Target, a DUF6941 family protein from Bacillus: MPRISSFMYCAIDDEGNNEMTTSINPDYIPGNYTFYSTFSIVDLKADRSYLLRLEFKDPNEEQVFITEDQKLESPVEDKVKKKHVGVLVNFEYKNVPLKQEGLYTTAVYVDNELIGDFTIPVYKGREDNE

Starting design, a 66-residue minibinder: SPDTETREYVVEVPSSSSPDGVKRIRVVSVRKGLDDGLVEPRQFFANGPLTLEEFFAAVREARRAQ

The site centres on the target strand from Leu88 to Lys94. The binder's third strand pairs with it, Arg42, Phe44 and Ala46 making backbone hydrogen bonds to target Glu92, Asn90 and Leu88. On one side, the binder's strands cover target Phe65, Thr67, Gln70 and Phe91. On the other, its helix rests against target Met8, Asn18 and Thr38. Every structure and binding effect described here is a computed prediction, not a measurement.

## Candidate 1: K32E/A46M

Binder Lys32, in the second strand, forms a salt bridge with target Glu68, while Ala46 pairs with target Leu88. The mutations are predicted to improve binding, and this becomes the working design.

Glu32 packs against target Thr67 and Glu68 and hydrogen-bonds to the Glu68 backbone. Met46 keeps the pairing, and binder Glu40 adds a backbone bond to target Lys94. Longer strand pairing may outweigh the lost salt bridge, though neither mutation can be credited alone.

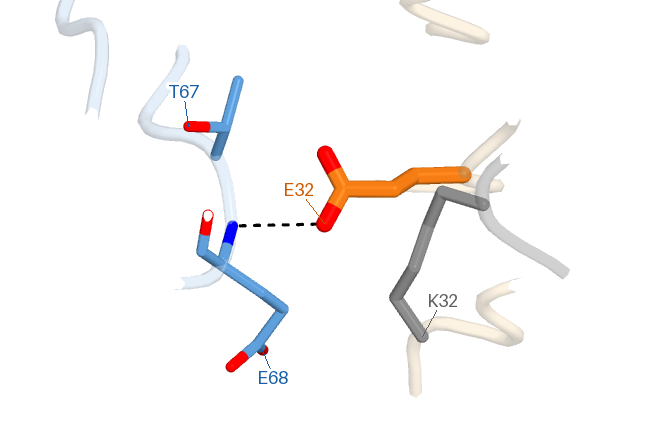
K32E beside target Thr67 and Glu68, with the old side chain gray, the new one orange and target residues blue. Dashes in these pictures mark polar contacts in a single prediction; the text goes by what most predictions agree on, which may be fewer bonds.

## Candidate 2: V39I/F44Y

In the third strand, binder Val39 touches target Phe65, and Phe44 pairs with and packs against target Asn90. This candidate ranks better, so both mutations are carried forward.

Ile39 reaches target Pro97 as well as Phe65, while Tyr44 preserves the Asn90 contacts. Binder Ser1 and Thr4 gain hydrogen bonds to target Glu68. Isoleucine's extra carbon plausibly fills the nonpolar patch more fully, but its share of the gain is unknown.

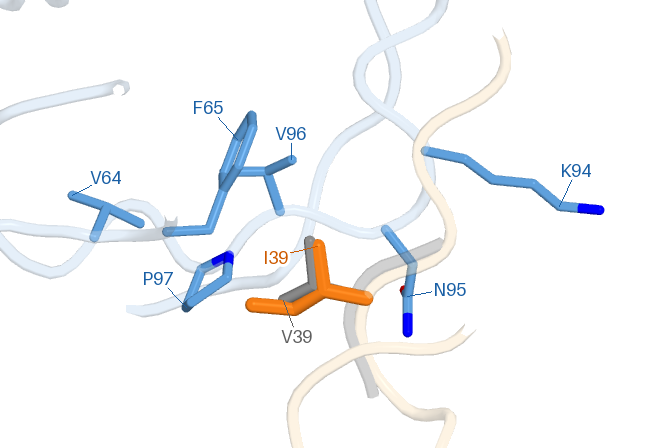
V39I with target Phe65, Val96 and Pro97.

## Candidate 3: Q43A/N47W

Binder Gln43 lies against target Phe91, and Asn47, in the loop after the third strand, hydrogen-bonds to the backbone of target Gly86. The ranking is about the same, and the working design stays.

Ala43 still touches Phe91, and Trp47 trades the hydrogen bond for packing on target Pro75 and Val87. Gains and losses may cancel.

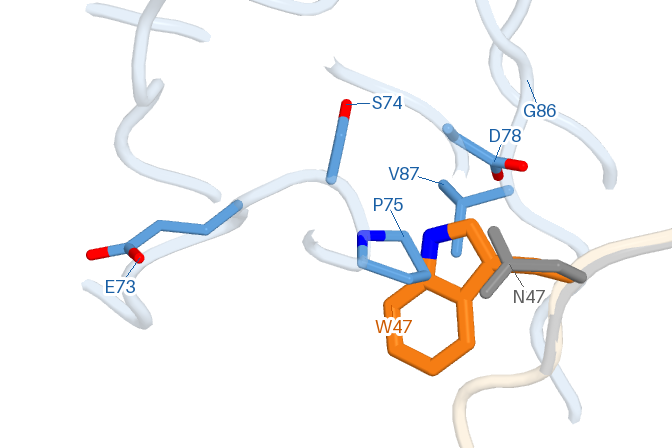
N47W with target Pro75, Gly86 and Val87.

## Candidate 4: L34I/P41V

Binder Leu34, in the second strand, rests on target Phe65, and Pro41, in the third, on target Thr67 and Phe91. The candidate ranks far worse and is dropped.

The pose shifts. Ile34 keeps Phe65 and Val41 meets target Gln70 and Phe91, but binder Ile39 leaves target Pro97 and Leu38 loses its bond to target Asn95. The displacement may matter more than either side chain's own fit.

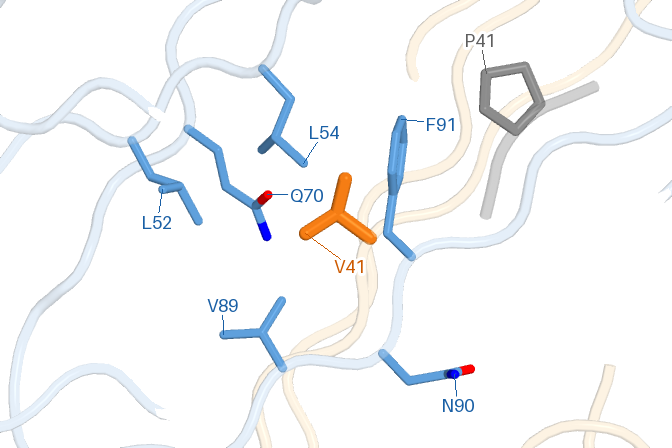
P41V with target Gln70 and Phe91, the old binder overlaid on the new pose.

## Candidate 5: L38I/L50F

The backbone of binder Leu38 hydrogen-bonds to target Asn95, and Leu50, in the loop before the helix, covers target Leu88. These mutations are predicted to impair binding and are not kept.

Both contacts survive, but binder Phe55 loses target Val89. The larger ring at 50 could disturb the nearby helix, although the contacts offer little explanation.

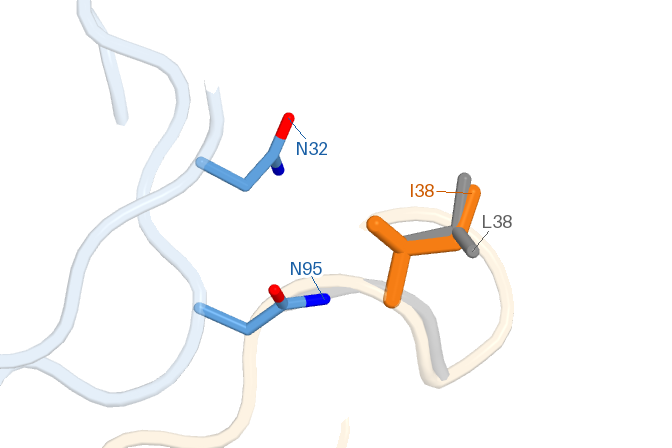
L38I with target Asn32 and Asn95.

## Candidate 6: N47D/F56M

Binder Asn47 bonds to target Gly86, and Phe56, on the helix, packs against target Met8, Asn18 and Thr38. The result ranks worse than the working design.

Asp47 only grazes the target, and Met56 no longer reaches Met8. Aspartate lacks asparagine's side-chain hydrogen-bond donor and methionine lacks a broad ring, so either could be responsible.

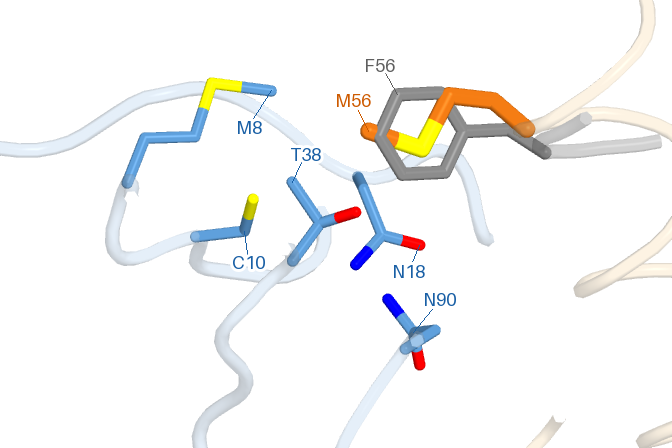
F56M with target Met8, Asn18 and Thr38.

## Candidate 7: E32K/M46N

Binder Glu32 touches target Thr67 and bonds to the Glu68 backbone despite the like charge nearby. Met46 pairs with target Leu88. Binding is predicted to be greatly impaired, and both mutations are discarded.

Lys32 restores the salt bridge, but Asn46 loses the pairing and the pose moves, breaking contacts with target Phe65, Asn95 and Pro97. Asparagine is a poor strand former and may fray this end of the sheet, a loss the charge pair apparently cannot offset.

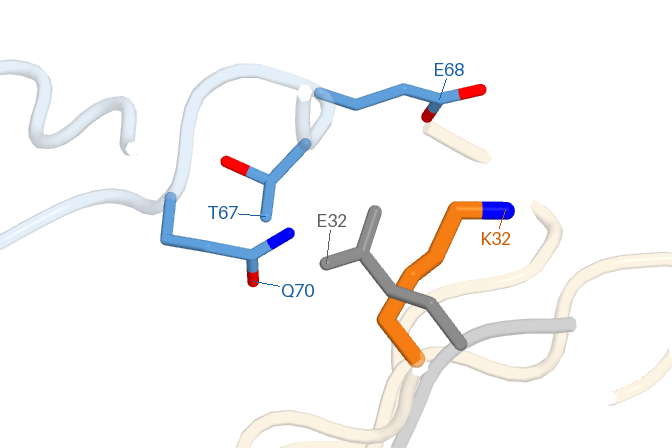
E32K with target Thr67, Glu68 and Gln70.

## Candidate 8: S1L/P41G

Ser1, at the binder's N-terminus, hydrogen-bonds to target Glu68, and Pro41 packs on target Thr67 and Phe91. Predicted binding is essentially unchanged, so the working design stands.

Leu1 has no lasting contact, Gly41 hardly meets the target, and binder Glu40 loses its salt bridge to target Lys94. Binder Glu32 and Leu34 pick up target Tyr93, which may compensate.

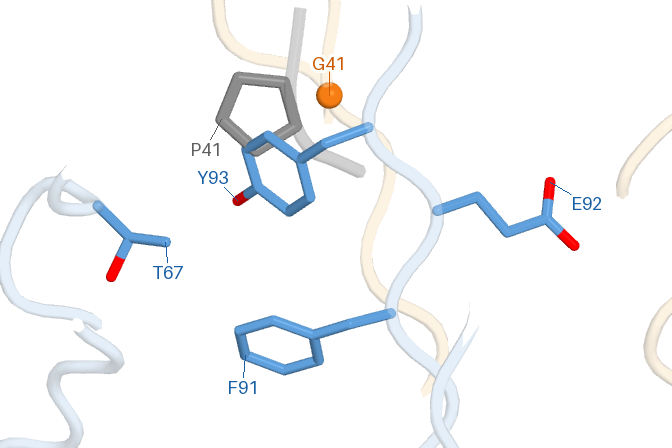
P41G with target Thr67, Phe91, Glu92 and Tyr93.

## Candidate 9: L38V/P41V/N47W

Binder Leu38 bonds to target Asn95, Pro41 touches target Thr67 and Phe91, and Asn47 bonds to target Gly86. Together the three mutations are predicted to improve binding, giving a new working design.

Val38 keeps its backbone bond, Val41 packs on target Phe65 and Phe91, and Trp47 covers target Pro75 and Val87. Binder Ile39 adds target Val96. Valine suits strands, and the wider nonpolar coverage probably helps. Since P41V and N47W each appeared earlier without a gain, the benefit seems to depend on the combination.

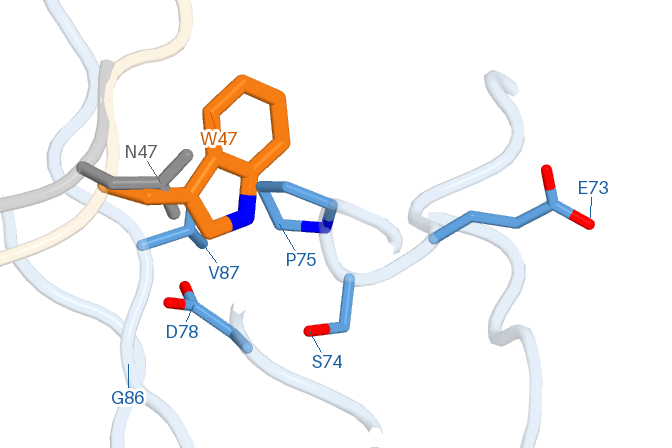
N47W with target Pro75 and Val87.

## Candidate 10: L34I/Q43A

Binder Leu34 sits on target Phe65 and Gln43 on target Phe91. The pair ranks worse and is set aside.

Ile34 moves to target Pro97, while Ala43 retains Phe91. The second strand rearranges: binder Val30 leaves target Gln70, and Glu32 loses target Thr67 and the Glu68 backbone bond. Shortening residue 43 may cost some packing, though Q43A did no evident harm in candidate 3.

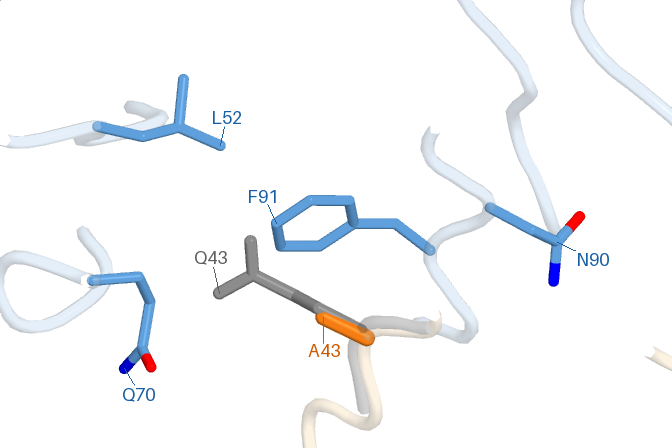
Q43A with target Leu52, Gln70 and Phe91.

## Candidate 11: S16K/L34I

Binder Ser16 lies in a loop with no stable target contact, and Leu34 packs on target Phe65. The candidate ranks about level with the working design, which is retained.

Lys16 also makes no stable contact, and Ile34 holds Phe65. Isoleucine therefore seems an adequate substitute for leucine here.

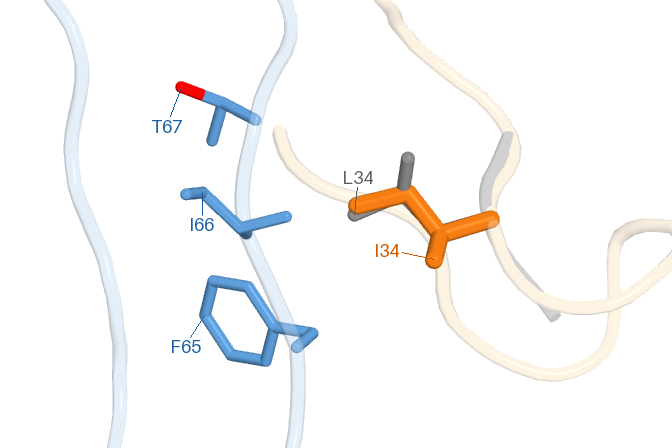
L34I with target Phe65, Ile66 and Thr67.

## Candidate 12: S18A/L34I

Ser18 is another binder loop residue without a lasting contact, and Leu34 again starts on target Phe65. No appreciable change in binding is predicted, and neither mutation is adopted.

Ala18 stays off the interface and Ile34 switches to target Pro97. The second strand loses the same contacts as in candidate 10, while binder Val28 takes up target Gln70 and Arg26 bonds to the target Lys71 backbone. That rearrangement need not be costly in itself.

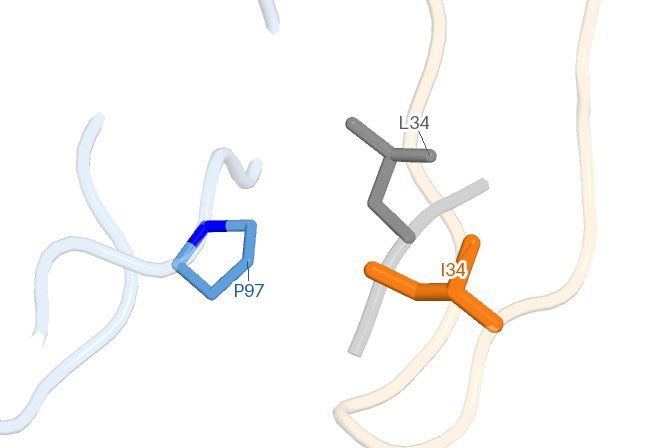
L34I with target Pro97, the old binder overlaid on the new pose.

## Candidate 13: Q43L/M46W

Binder Gln43 packs on target Phe91, and Met46 pairs with target Leu88. This candidate ranks far worse, leaving the working design in place.

Leu43 adds target Gln70, Trp46 keeps the pairing, and binder Trp47 gains target Leu44, Leu72 and Glu73. These contacts do not explain the drop. Adjacent tryptophans might strain the end of the strand, or position 43 might prefer a polar residue.

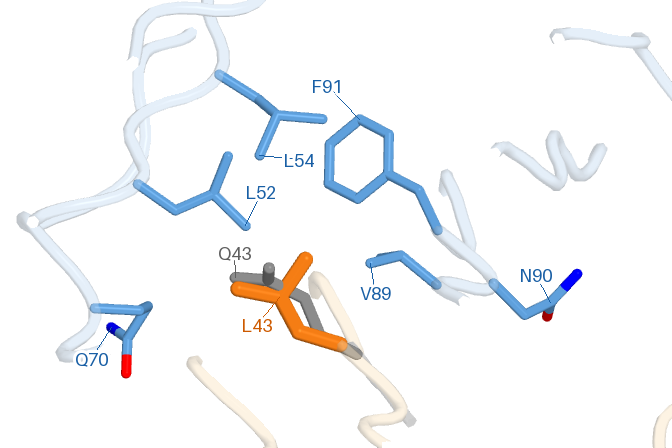
Q43L with target Leu52, Gln70 and Phe91.

## Candidate 14: V38L/R42K/G48L

Binder Val38 bonds to target Asn95, Arg42 pairs with and packs on target Glu92, and loop residue Gly48 brushes target Gly86 and Leu88. The mutations are predicted to impair binding severely and are dropped.

Leu38 and Lys42 keep those contacts, while Leu48 packs on both its neighbours in the target and adds a backbone bond to Gly86. The second strand rearranges as before. The loop may need glycine's flexibility, but the contacts leave the cause open.

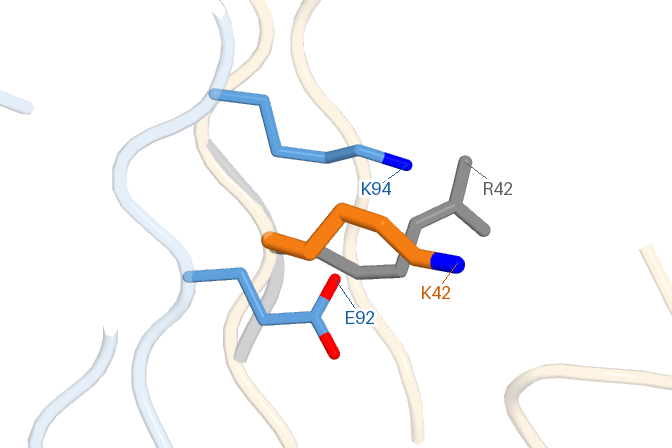
R42K with target Glu92 and Lys94.

## Candidate 15: Y9F/S18A/L34I

Neither binder Tyr9, in the first strand, nor Ser18 steadily touches the target, while Leu34 contacts target Phe65. The trio ranks worse and is not carried forward.

Phe9 and Ala18 remain off the interface, and Ile34 turns to target Pro97. Only Y9F separates this from the neutral candidate 12, so the tyrosine hydroxyl may support the binder's own fold.

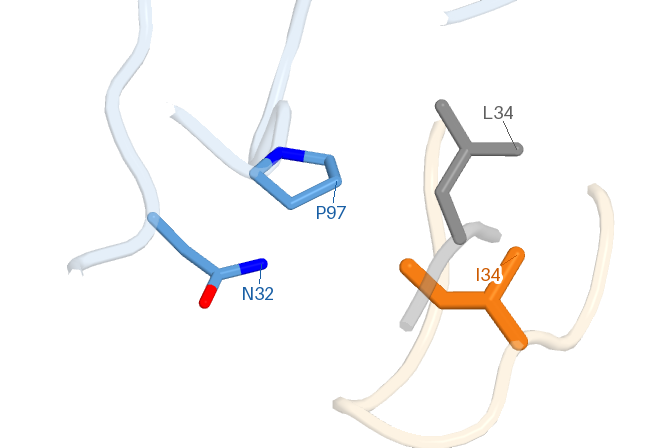
L34I with target Asn32 and Pro97, the old binder overlaid on the new pose.

## Candidate 16: I39V/L50F

Binder Ile39 spans target Phe65, Val96 and Pro97, and Leu50 covers target Leu88. A large impairment of binding is predicted, so the working design is unchanged.

Val39 loses all three partners, Phe50 scarcely reaches Leu88, and the second strand rearranges. Lost nonpolar packing is the likely cause. This agrees with candidates 2 and 5, although neither position has been changed alone.

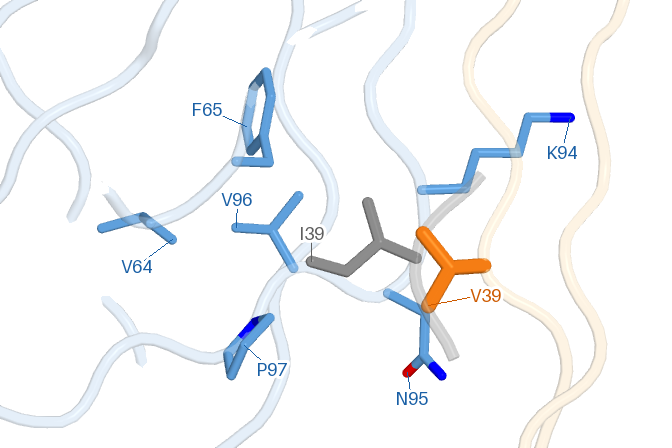
I39V with target Phe65, Val96 and Pro97.

## Candidate 17: L34K/Q43M

Binder Leu34 and Gln43 rest on target Phe65 and Phe91, respectively. With these mutations the design ranks worse, and they are not kept.

Lys34 finds no stable partner, Met43 packs on target Gln70 and Phe91, and the second strand again rearranges. A charged side chain probably suits the Phe65 patch poorly, though Met43 may contribute.

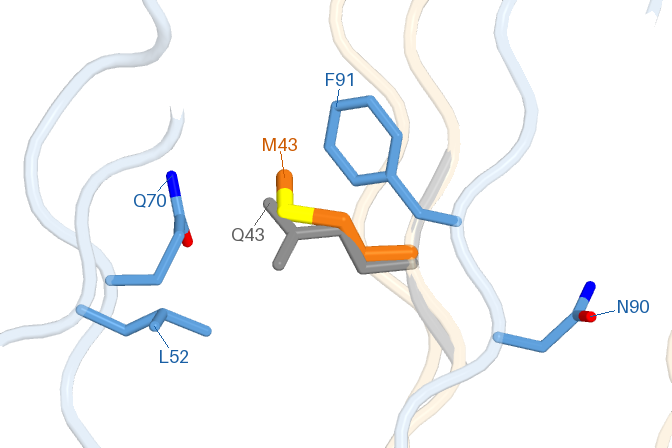
Q43M with target Gln70 and Phe91.

## The final design

Candidate 9 is the best overall, carrying K32E/L38V/V39I/P41V/F44Y/A46M/N47W. It ranks far better than the start, and its interface is predicted with confidence.

Final sequence: SPDTETREYVVEVPSSSSPDGVKRIRVVSVREGLDDGVIEVRQYFMWGPLTLEEFFAAVREARRAQ

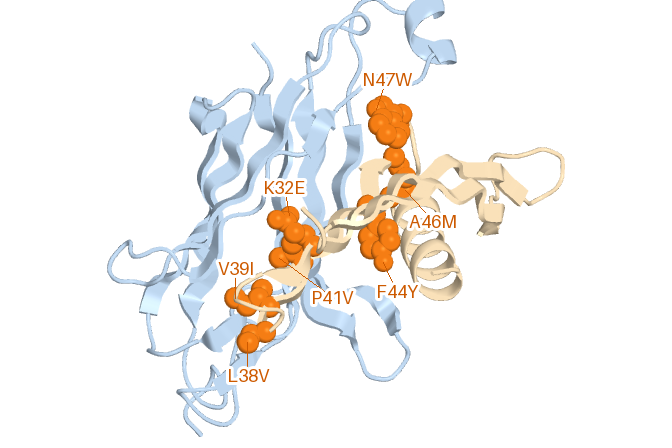
The final complex, with the target pale blue, the binder pale orange and side chains that differ from the start as orange spheres.

## What this target wants

The predictions favor a binder strand whose residues 40, 42, 44 and 46 pair with target Lys94, Glu92, Asn90 and Leu88. Medium-sized aliphatic side chains suit the adjoining patch: leucine or isoleucine at binder position 34, isoleucine at 39 and valine at 41, covering target Phe65, Phe91, Val96 and Pro97.

At the strand's other end, the favored design puts binder Phe45 against target Leu52, Leu72, Val87 and Val89, and Trp47 over target Pro75. Binder Leu50 covers target Leu88, while helix residues Phe55 and Phe56 pack around target Thr38. Binder Glu40 and Arg63 supply salt bridges to target Lys94 and Glu92, whereas a salt bridge to target Glu68 appears dispensable.

The predictions argue for keeping binder Tyr9, Gln43, Met46 and Gly48, and for caution with lysine at 34, valine at 39, asparagine or tryptophan at 46, aspartate at 47, phenylalanine at 50 and methionine at 56. These preferences come from combined mutations, so each is tentative. Extra contacts alone do not secure a better prediction, as several bulkier candidates gain them and still rank far worse.